Biochemist: The target is PaaD, a phenylacetic acid degradation protein from Alphaproteobacteria. Its sequence is: MTPKERAEKSAYAMWASDRASQWVGIELQDIDEGFARLTLCLKAHHCNGHGIGHGGITFLLADSAFAFACNSRNQITVAMHNMISFLNPTHEGDILIAEARETSLNGKNGIYDVRVMNQHNEVVAEMRGMSRAIKGQVFQD

The starting binder is a nanobody, numbered sequentially along its chain: QVQLVESGGGLVQAGGSLRLSCAASGSISINNSMGWYRQAPGKQRELVAAIAGAAFRLYADSVKGRFTLSRDNAKNTVYLQMNSLKPEDTAVYYCNVQNEDDYWGQGTQVTVSS

The predicted pose of the binder on its target:
Amino acid sequence: MTPKERAEKSAYAMWASDRASQWVGIELQDIDEGFARLTLCLKAHHCNGHGIGHGGITFLLADSAFAFACNSRNQITVAMHNMISFLNPTHEGDILIAEARETSLNGKNGIYDVRVMNQHNEVVAEMRGMSRAIKGQVFQD
Amino acid sequence: QVQLVESGGGLVQAGGSLRLSCAASGSISINNSMGWYRQAPGKQRELVAAIAGAAFRLYADSVKGRFTLSRDNAKNTVYLQMNSLKPEDTAVYYCNVQNEDDYWGQGTQVTVSS
């Protein structure tokens, strides 16, 4: 099984039960070893009381991309620490694109950078996630 | 809650083509995972092709470039176009929908003669 094939099978298994991502309207676009691309089209119910996209929704999208990327080796992996910086506001109708990329893997600990852009290639957020691999497989191989 | 009706299996010579269909009924959302698995005699059931949500598609390496998965949302139907068939593609093909529970079709036999 190639690393790409393993990543794709891991993402398929994770998506099947990912109620949170599905509920908010996130879509899985692409996966590779240590990489995930997810998207969200912002609707009125994703906006805060100021009428702009809620930062927590952007954070959830980035966190979901991070989760798919860090589980891409078929080892159950959980978040240990996430930090997000919001760089530009988001608006209803925006298509947000989150790309998570592994920057470091040291034993069970991984570091991932997630960049969230809109449909105009403007960066709206950057997140760093720190992951911990735990016992178990995402799918049975 | 979900019923799966498979069709399109049969006997074909190597190099030939078949198109499998799986019509789903009941409650199906765009976020369901739908796909095709196969099981050859004496082997484990394996994923062949699947779609997760609206966009993500996955193929087993052994069928990439030969098989194409498509979905018709208006008909709640998933299709598997199988081209350049080989004898090793001989198996029972199962439609699967993953929701709260796993739903499986009855299976359709595909036999590829040399």

Where does it sit?

Structural biologist: Against a helical stretch of the target and a neighbouring strand. The binder's Ser33, Ala50 and Leu58 gather around target Tyr12, its Ala52 meets target Trp15, and its Phe56 lies against target Glu8, Leu28 and Ile31. All structures and binding effects here are computed, so they are plausible estimates rather than measurements.

Biochemist: Would arginine in place of the binder's Ala55, in CDR2, help or hurt?

Structural biologist: It is predicted to hurt. Alanine only grazes target Glu27, Leu28 and Gln29, and the mutant has no reliable placement to show what arginine does. The starting design remains the current lead.

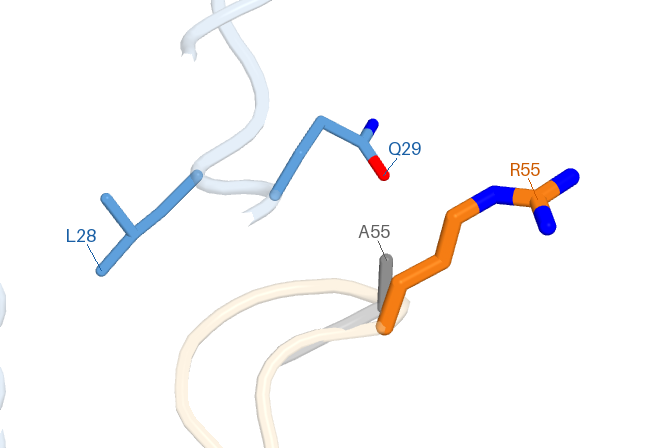
Arginine in place of Ala55 near target Leu28 and Gln29, with the old side chain gray, the new one orange and target residues blue. Each close-up shows one of several predicted models, with close polar atoms joined by dashes; the text goes by what most predictions agree on, which may be fewer bonds.

Biochemist: How should a mutant with glycine in place of Ala55 and isoleucine in place of Leu58 rank against the current lead?

Structural biologist: Far below it in predicted binding. Leu58, in CDR2, rests on target Glu8 and Tyr12, whereas the mutant's position is uncertain. Isoleucine's earlier branching may spoil that fit, or glycine may loosen the loop.

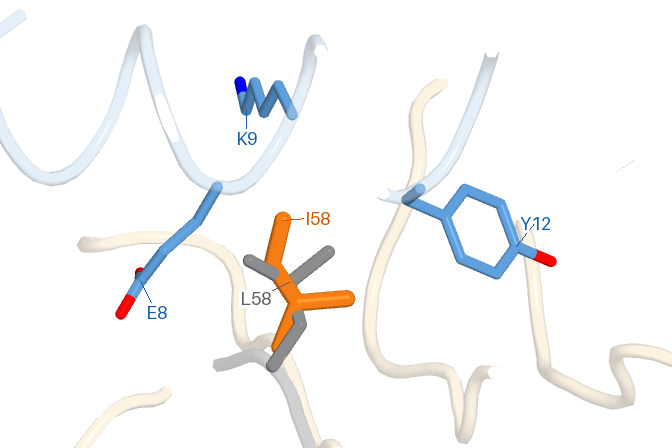
Isoleucine in place of Leu58, with target Glu8, Lys9 and Tyr12.

Biochemist: Is binding predicted to strengthen with methionine in place of Asn31, tyrosine in place of Ala54 and tryptophan in place of Phe56?

Structural biologist: No, it appears far weaker. In the current lead, binder Asn31 touches target Gln22, Ala54's backbone hydrogen-bonds to target Glu27, and Phe56 lies between helix and strand. The mutant finds no convincing fit, perhaps because of the added bulk, but no single edit can be blamed.

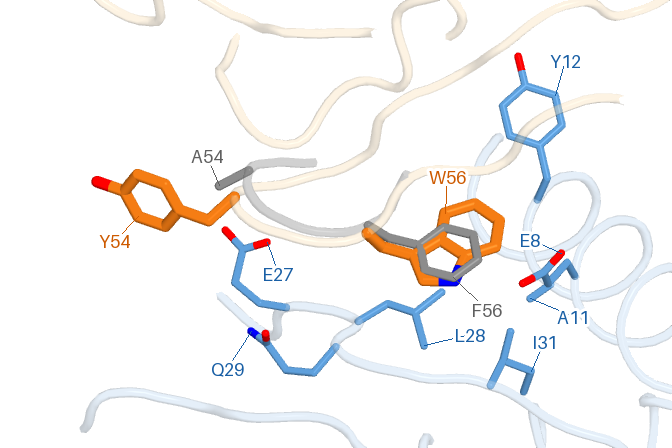
Tryptophan in place of Phe56 and tyrosine in place of Ala54, with target Glu8, Glu27, Leu28 and Ile31.

Biochemist: In CDR3, would phenylalanine in place of Gln98 and aspartate in place of Glu100 help or hurt?

Structural biologist: They are expected to hurt badly. Gln98 only brushes target Tyr12 and Ala16, as Glu100 does target Arg19. The mutant cannot be placed with confidence, and such light contacts don't explain the drop.

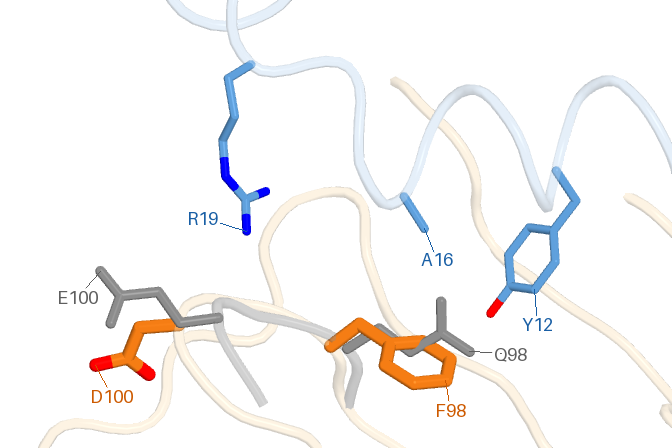
Phenylalanine in place of Gln98 and aspartate in place of Glu100, overlaid on the earlier pose beside target Tyr12, Ala16 and Arg19.

Biochemist: Where does a mutant rank with methionine in place of Phe56, phenylalanine in place of Tyr59 and proline in place of Asn96?

Structural biologist: Far below the current lead, as modelled, with no settled pose. Tyr59 has no consistent target contact, and Asn96 just reaches target Tyr12. Losing the Phe56 ring could cost packing, while proline could distort the base of CDR3.

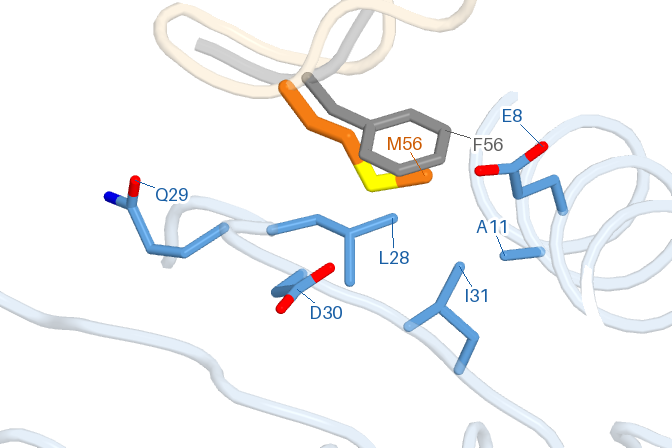
Methionine in place of Phe56, with target Glu8, Leu28 and Ile31.

Biochemist: Is leucine in place of Phe56, alone, predicted to bind more strongly?

Structural biologist: No, much more weakly. The packing against target Glu8, Leu28 and Ile31 gives way to an unresolved interface. Leucine is hydrophobic too, so I infer that this spot needs the reach and flat face of an aromatic ring.

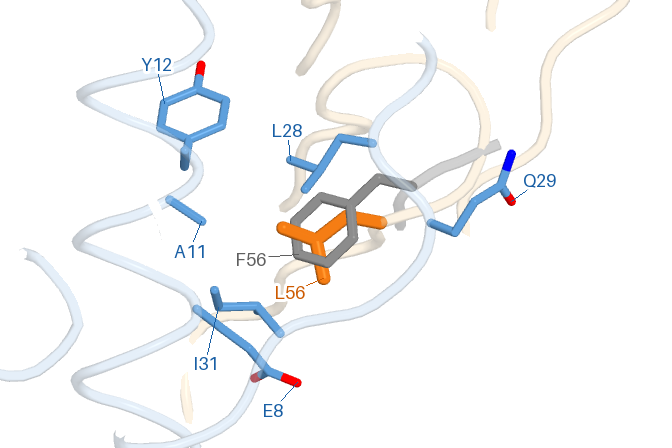
Leucine in place of Phe56, with target Glu8, Leu28 and Ile31.

Biochemist: Would lysine in place of Gly53, threonine in place of Ala55 and isoleucine in place of Phe56 help or hurt?

Structural biologist: Hurt greatly, by prediction, leaving no dependable pose. Gly53 skims target Trp15 and Glu27, and Ala55 skims the strand. Losing the ring may be enough, as with leucine, though the other CDR2 edits could contribute.

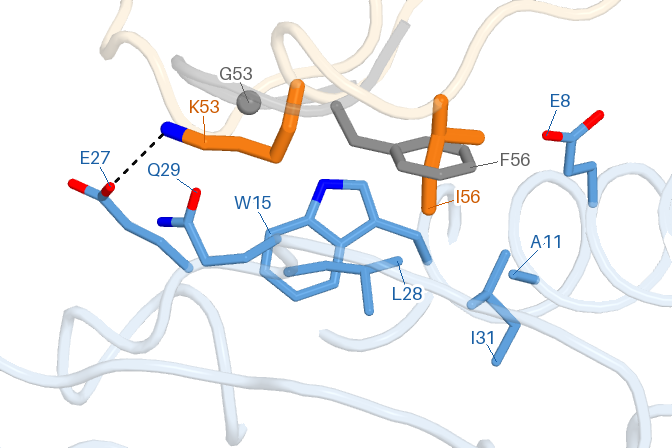
Isoleucine in place of Phe56 and lysine in place of Gly53, with target Glu8, Trp15, Glu27 and Leu28.

Biochemist: How should aspartate in place of Ser33, in CDR1, be ranked?

Structural biologist: Far below the current lead in computed binding. Serine sits against target Tyr12, and aspartate's contacts cannot be assigned. A carboxylate is costly to remove from water, which may make it unsuitable beside that ring.

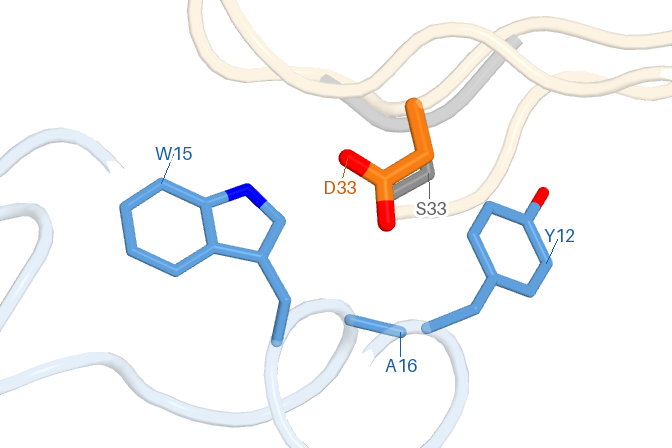
Aspartate in place of Ser33, overlaid on the earlier pose beside target Tyr12, Trp15 and Ala16.

Biochemist: Is a mutant with isoleucine in place of Ala52 predicted to bind more strongly?

Structural biologist: Yes, it appears to, and it becomes the current lead. At this CDR2 position alanine touches only target Trp15, while isoleucine also reaches target Ala11, Tyr12 and Leu28, probably filling a hydrophobic hollow. Elsewhere, binder Asn96 gains a hydrogen bond to target Tyr12 and binder Phe56 meets target Gln29, though binder Leu58 loses touch with Tyr12.

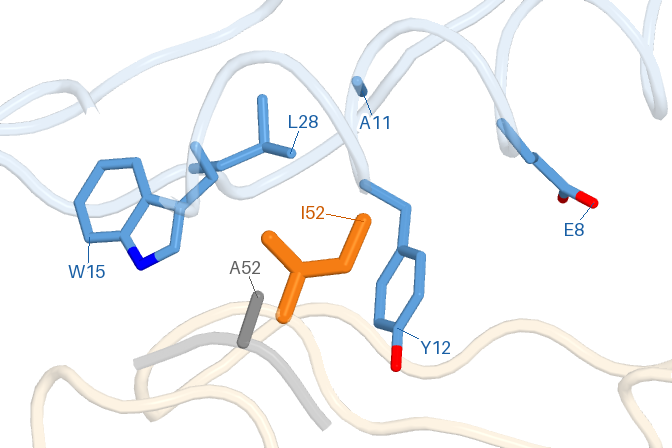
Isoleucine in place of Ala52, with target Ala11, Tyr12, Trp15 and Leu28.

Biochemist: Would asparagine in place of Ser33, tyrosine in place of Leu58 and glycine in place of Glu100 help or hurt?

Structural biologist: Neither, really: predicted binding is about the same, so the current lead stays. Asn33 adds a hydrogen bond to the backbone of target Tyr12 and contact with target Trp15. Tyr58 still lies on target Glu8 and hydrogen-bonds to target Glu5. Gly100 makes a backbone-to-backbone hydrogen bond with target Ala16, but gives up the salt bridge that Glu100 now has with target Arg19. Binder Ile52 also slips off target Ala11, so gains and losses may cancel.

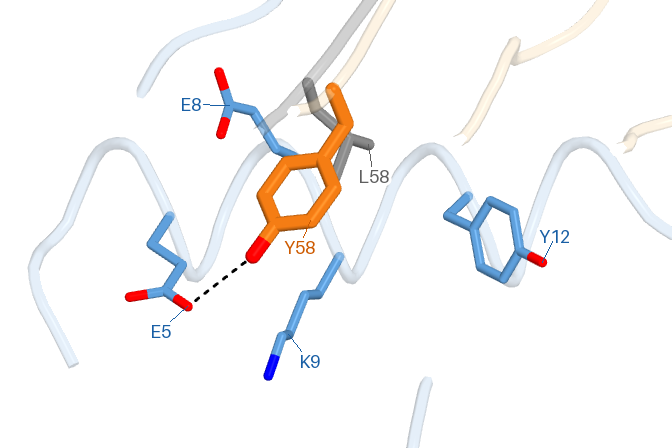
Tyrosine in place of Leu58, with target Glu5, Glu8, Lys9 and Tyr12.

Biochemist: How does a mutant with lysine in place of Ala54 and tyrosine in place of Phe56 rank?

Structural biologist: Far above the current lead in predicted binding, so both edits are carried forward. Ala54 now hardly reaches target Glu27, whereas lysine lies against it and forms a salt bridge. Tyrosine keeps most of the ring's packing and adds hydrogen bonds to target Lys4 and Glu8. Both seem to suit their polar neighbours, but their contributions cannot be separated.

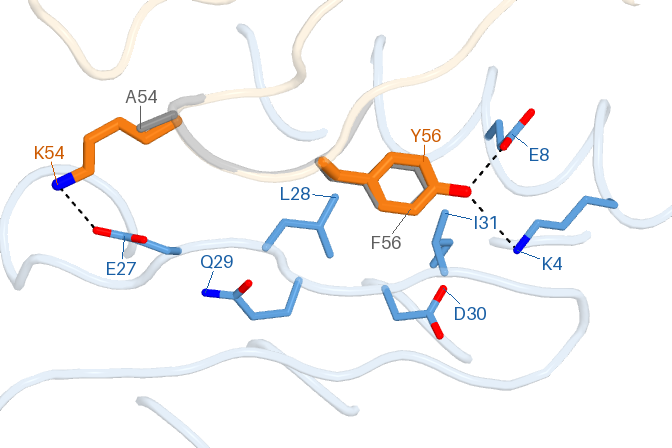
Tyrosine in place of Phe56 and lysine in place of Ala54, with target Lys4, Glu8, Glu27 and Leu28.

Biochemist: Is stronger binding predicted with phenylalanine in place of Ile52 and lysine in place of Tyr56?

Structural biologist: No, it appears far weaker, with no trustworthy arrangement. Phenylalanine may overfill isoleucine's space beside target Tyr12 and Trp15, and flexible lysine probably cannot replace a ring against target Leu28 and Ile31.

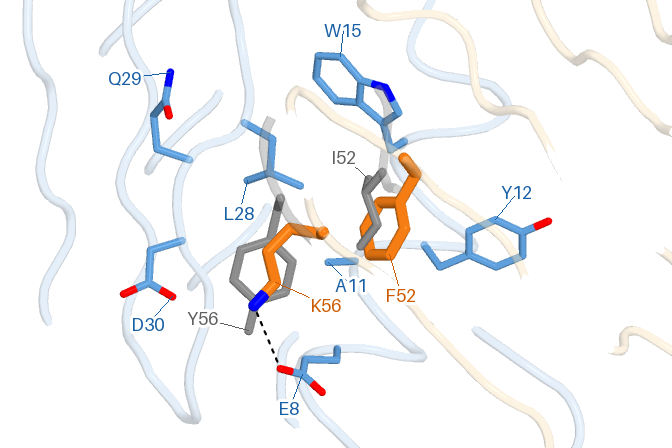
Lysine in place of Tyr56 and phenylalanine in place of Ile52, with target Glu8, Tyr12, Trp15 and Leu28.

Biochemist: Would leucine in place of Asn31, phenylalanine in place of Tyr56 and glycine in place of Glu100 help or hurt?

Structural biologist: They are predicted to hurt a great deal. Leu31 keeps asparagine's contacts with target Trp15 and Gln22, and Gly100 again trades target Arg19 for Ala16. Phe56 still packs but loses the hydrogen bonds to target Lys4 and Glu8. That suggests the hydroxyl matters, although this mutant doesn't isolate it.

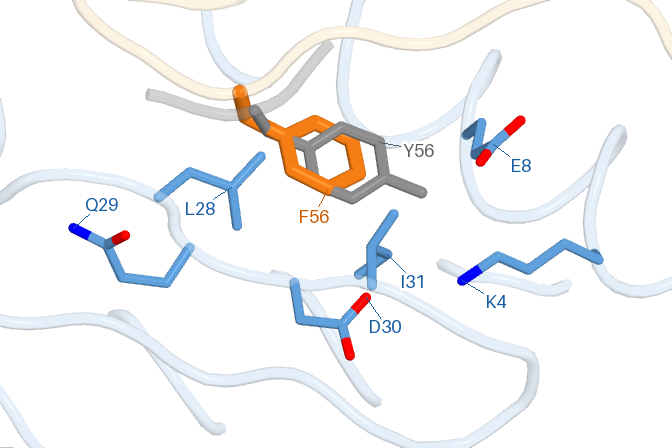
Phenylalanine in place of Tyr56, with target Lys4, Glu8, Leu28 and Ile31.

Biochemist: Where should phenylalanine in place of Asn31 with threonine in place of Tyr56 rank?

Structural biologist: Far below the current lead, by prediction, and its contacts are undetermined. Threonine is probably too short to reach from target Lys4 and Glu8 to the strand as tyrosine does. Phenylalanine's effect beside target Gln22 is unclear.

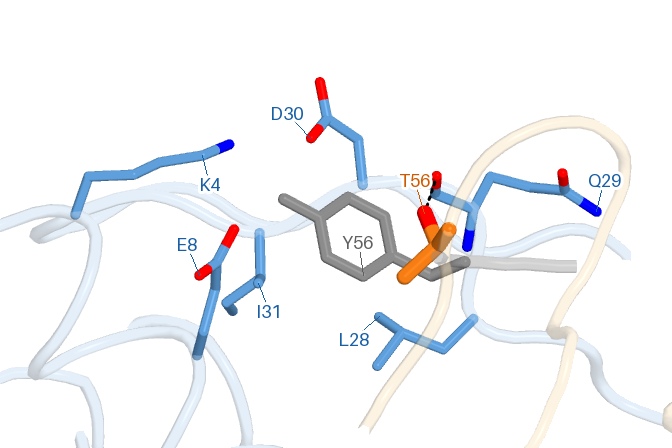
Threonine in place of Tyr56, with target Lys4, Glu8, Leu28 and Ile31.

Biochemist: Is a mutant with phenylalanine in place of Gly53 and valine in place of Gln98 expected to bind more strongly?

Structural biologist: No, far more weakly. Gly53 lightly touches target Trp15, and Gln98 now rests on target Tyr12 and Ala16. The mutant has no clear docking position; the ring might crowd CDR2, or valine might fall short of glutamine's contacts.

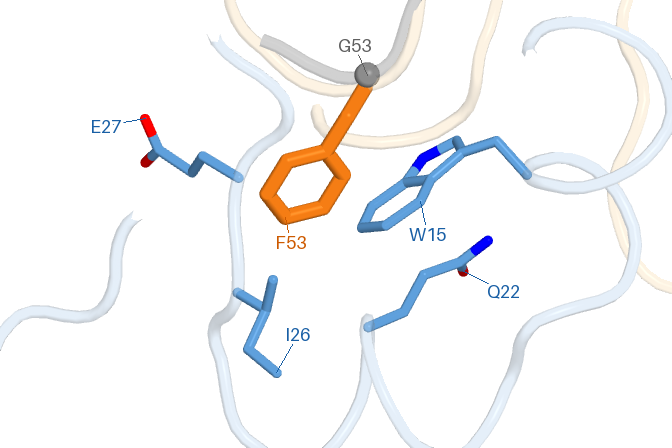
Phenylalanine in place of Gly53, with target Trp15, Gln22, Ile26 and Glu27.

Biochemist: Would threonine in place of Ala50 and leucine in place of Asn96 help or hurt?

Structural biologist: Hurt severely, as modelled. Threonine packs against target Tyr12 as alanine does, but leucine loses asparagine's hydrogen bond to that tyrosine and scarcely touches it. Removing a polar partner is a plausible cause, though crowding by threonine remains possible.

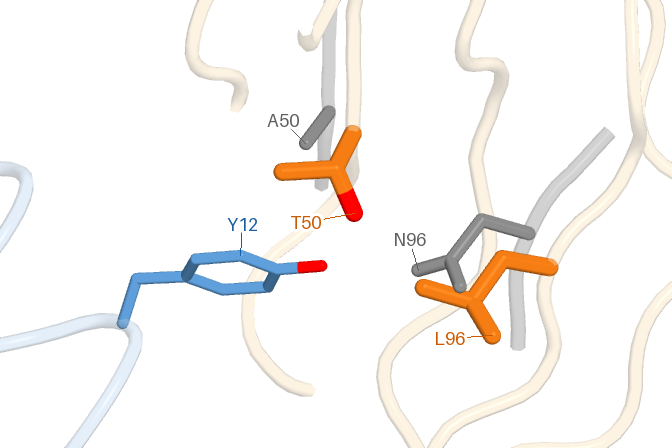
Threonine in place of Ala50 and leucine in place of Asn96, with target Tyr12.

Biochemist: How should a mutant rank with asparagine in place of Ser33, arginine in place of Ala55 and glycine in place of Glu100?

Structural biologist: Above the current lead in predicted binding, so it takes over. Asn33 keeps serine's packing on target Tyr12 and hydrogen-bonds to its backbone. Arg55 turns a glancing contact into a salt bridge with target Glu27, while Gly100 exchanges the bridge to target Arg19 for a backbone bond with target Ala16. Binder Leu58 also regains target Tyr12.

Arginine alone is predicted to hurt the starting design, and the other edits both appear in a mutant that ranks level. Their value therefore seems to depend on the surrounding residues, and none earns sole credit.

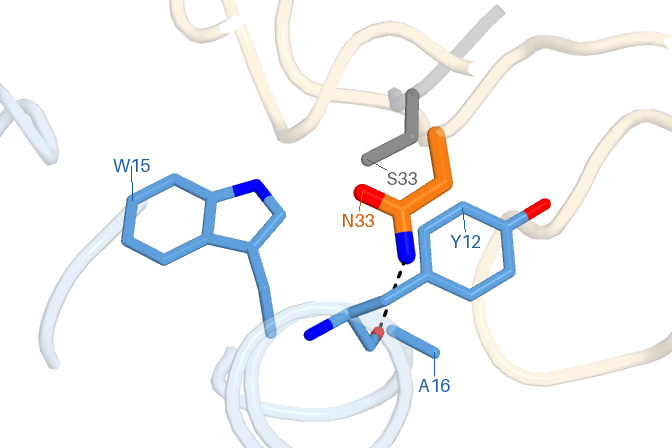
Asparagine in place of Ser33, with target Tyr12, Trp15 and Ala16.

Biochemist: Is binding predicted to strengthen with phenylalanine in place of Arg55, glutamine in place of Tyr56 and methionine in place of Gln98?

Structural biologist: No, it appears far weaker, and no credible pose emerges. The edits remove a charge paired with target Glu27, the ring against target Glu8 and Leu28, and an amide beside target Tyr12. Any could matter, though losing the ring fits the earlier pattern.

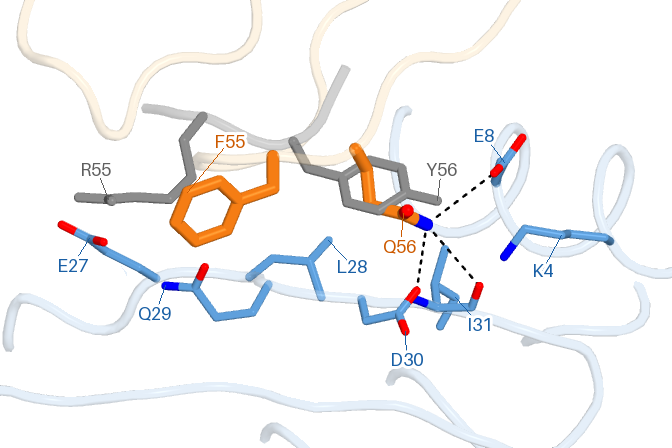
Glutamine in place of Tyr56 and phenylalanine in place of Arg55, with target Lys4, Glu8, Glu27 and Leu28.

Biochemist: Which design comes out best overall?

Structural biologist: The one carrying Asn33, Ile52, Lys54, Arg55, Tyr56 and Gly100. It is predicted to bind far better than the start, with a confidently modelled interface. Its sequence is: QVQLVESGGGLVQAGGSLRLSCAASGSISINNNMGWYRQAPGKQRELVAAIIGKRYRLYADSVKGRFTLSRDNAKNTVYLQMNSLKPEDTAVYYCNVQNGDDYWGQGTQVTVSS

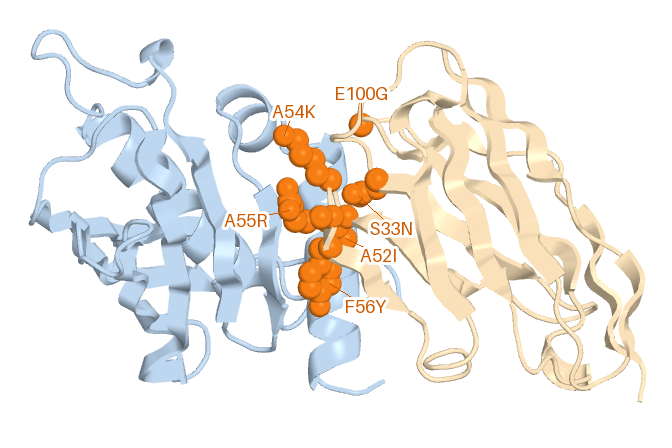
The whole final complex, with the target pale blue, the binder pale orange and side chains that differ from the start as orange spheres.

Biochemist: So what does this target want from a binder?

Structural biologist: The predictions favor an interface built around CDR2. Binder position 56 suits tyrosine, which packs between helix and strand while hydrogen-bonding to target Lys4 and Glu8. Position 52 suits a medium-sized hydrophobic side chain, isoleucine, against target Ala11, Tyr12, Trp15 and Leu28. Alongside those, positive side chains at binder positions 54 and 55 can pair with target Glu27.

Around target Tyr12, the favored binder keeps small Ala50, hydrophobic Leu58 and neutral amides at 33, 96 and 98, while its Gly100 offers a backbone bond to target Ala16.

The predictions argue against aspartate at binder position 33 and against giving up the aromatic ring at 56. More tentatively, since these edits come only in combinations, they also disfavor large side chains at 53, phenylalanine at 52, tryptophan at 56, and nonpolar replacements at 96 or 98.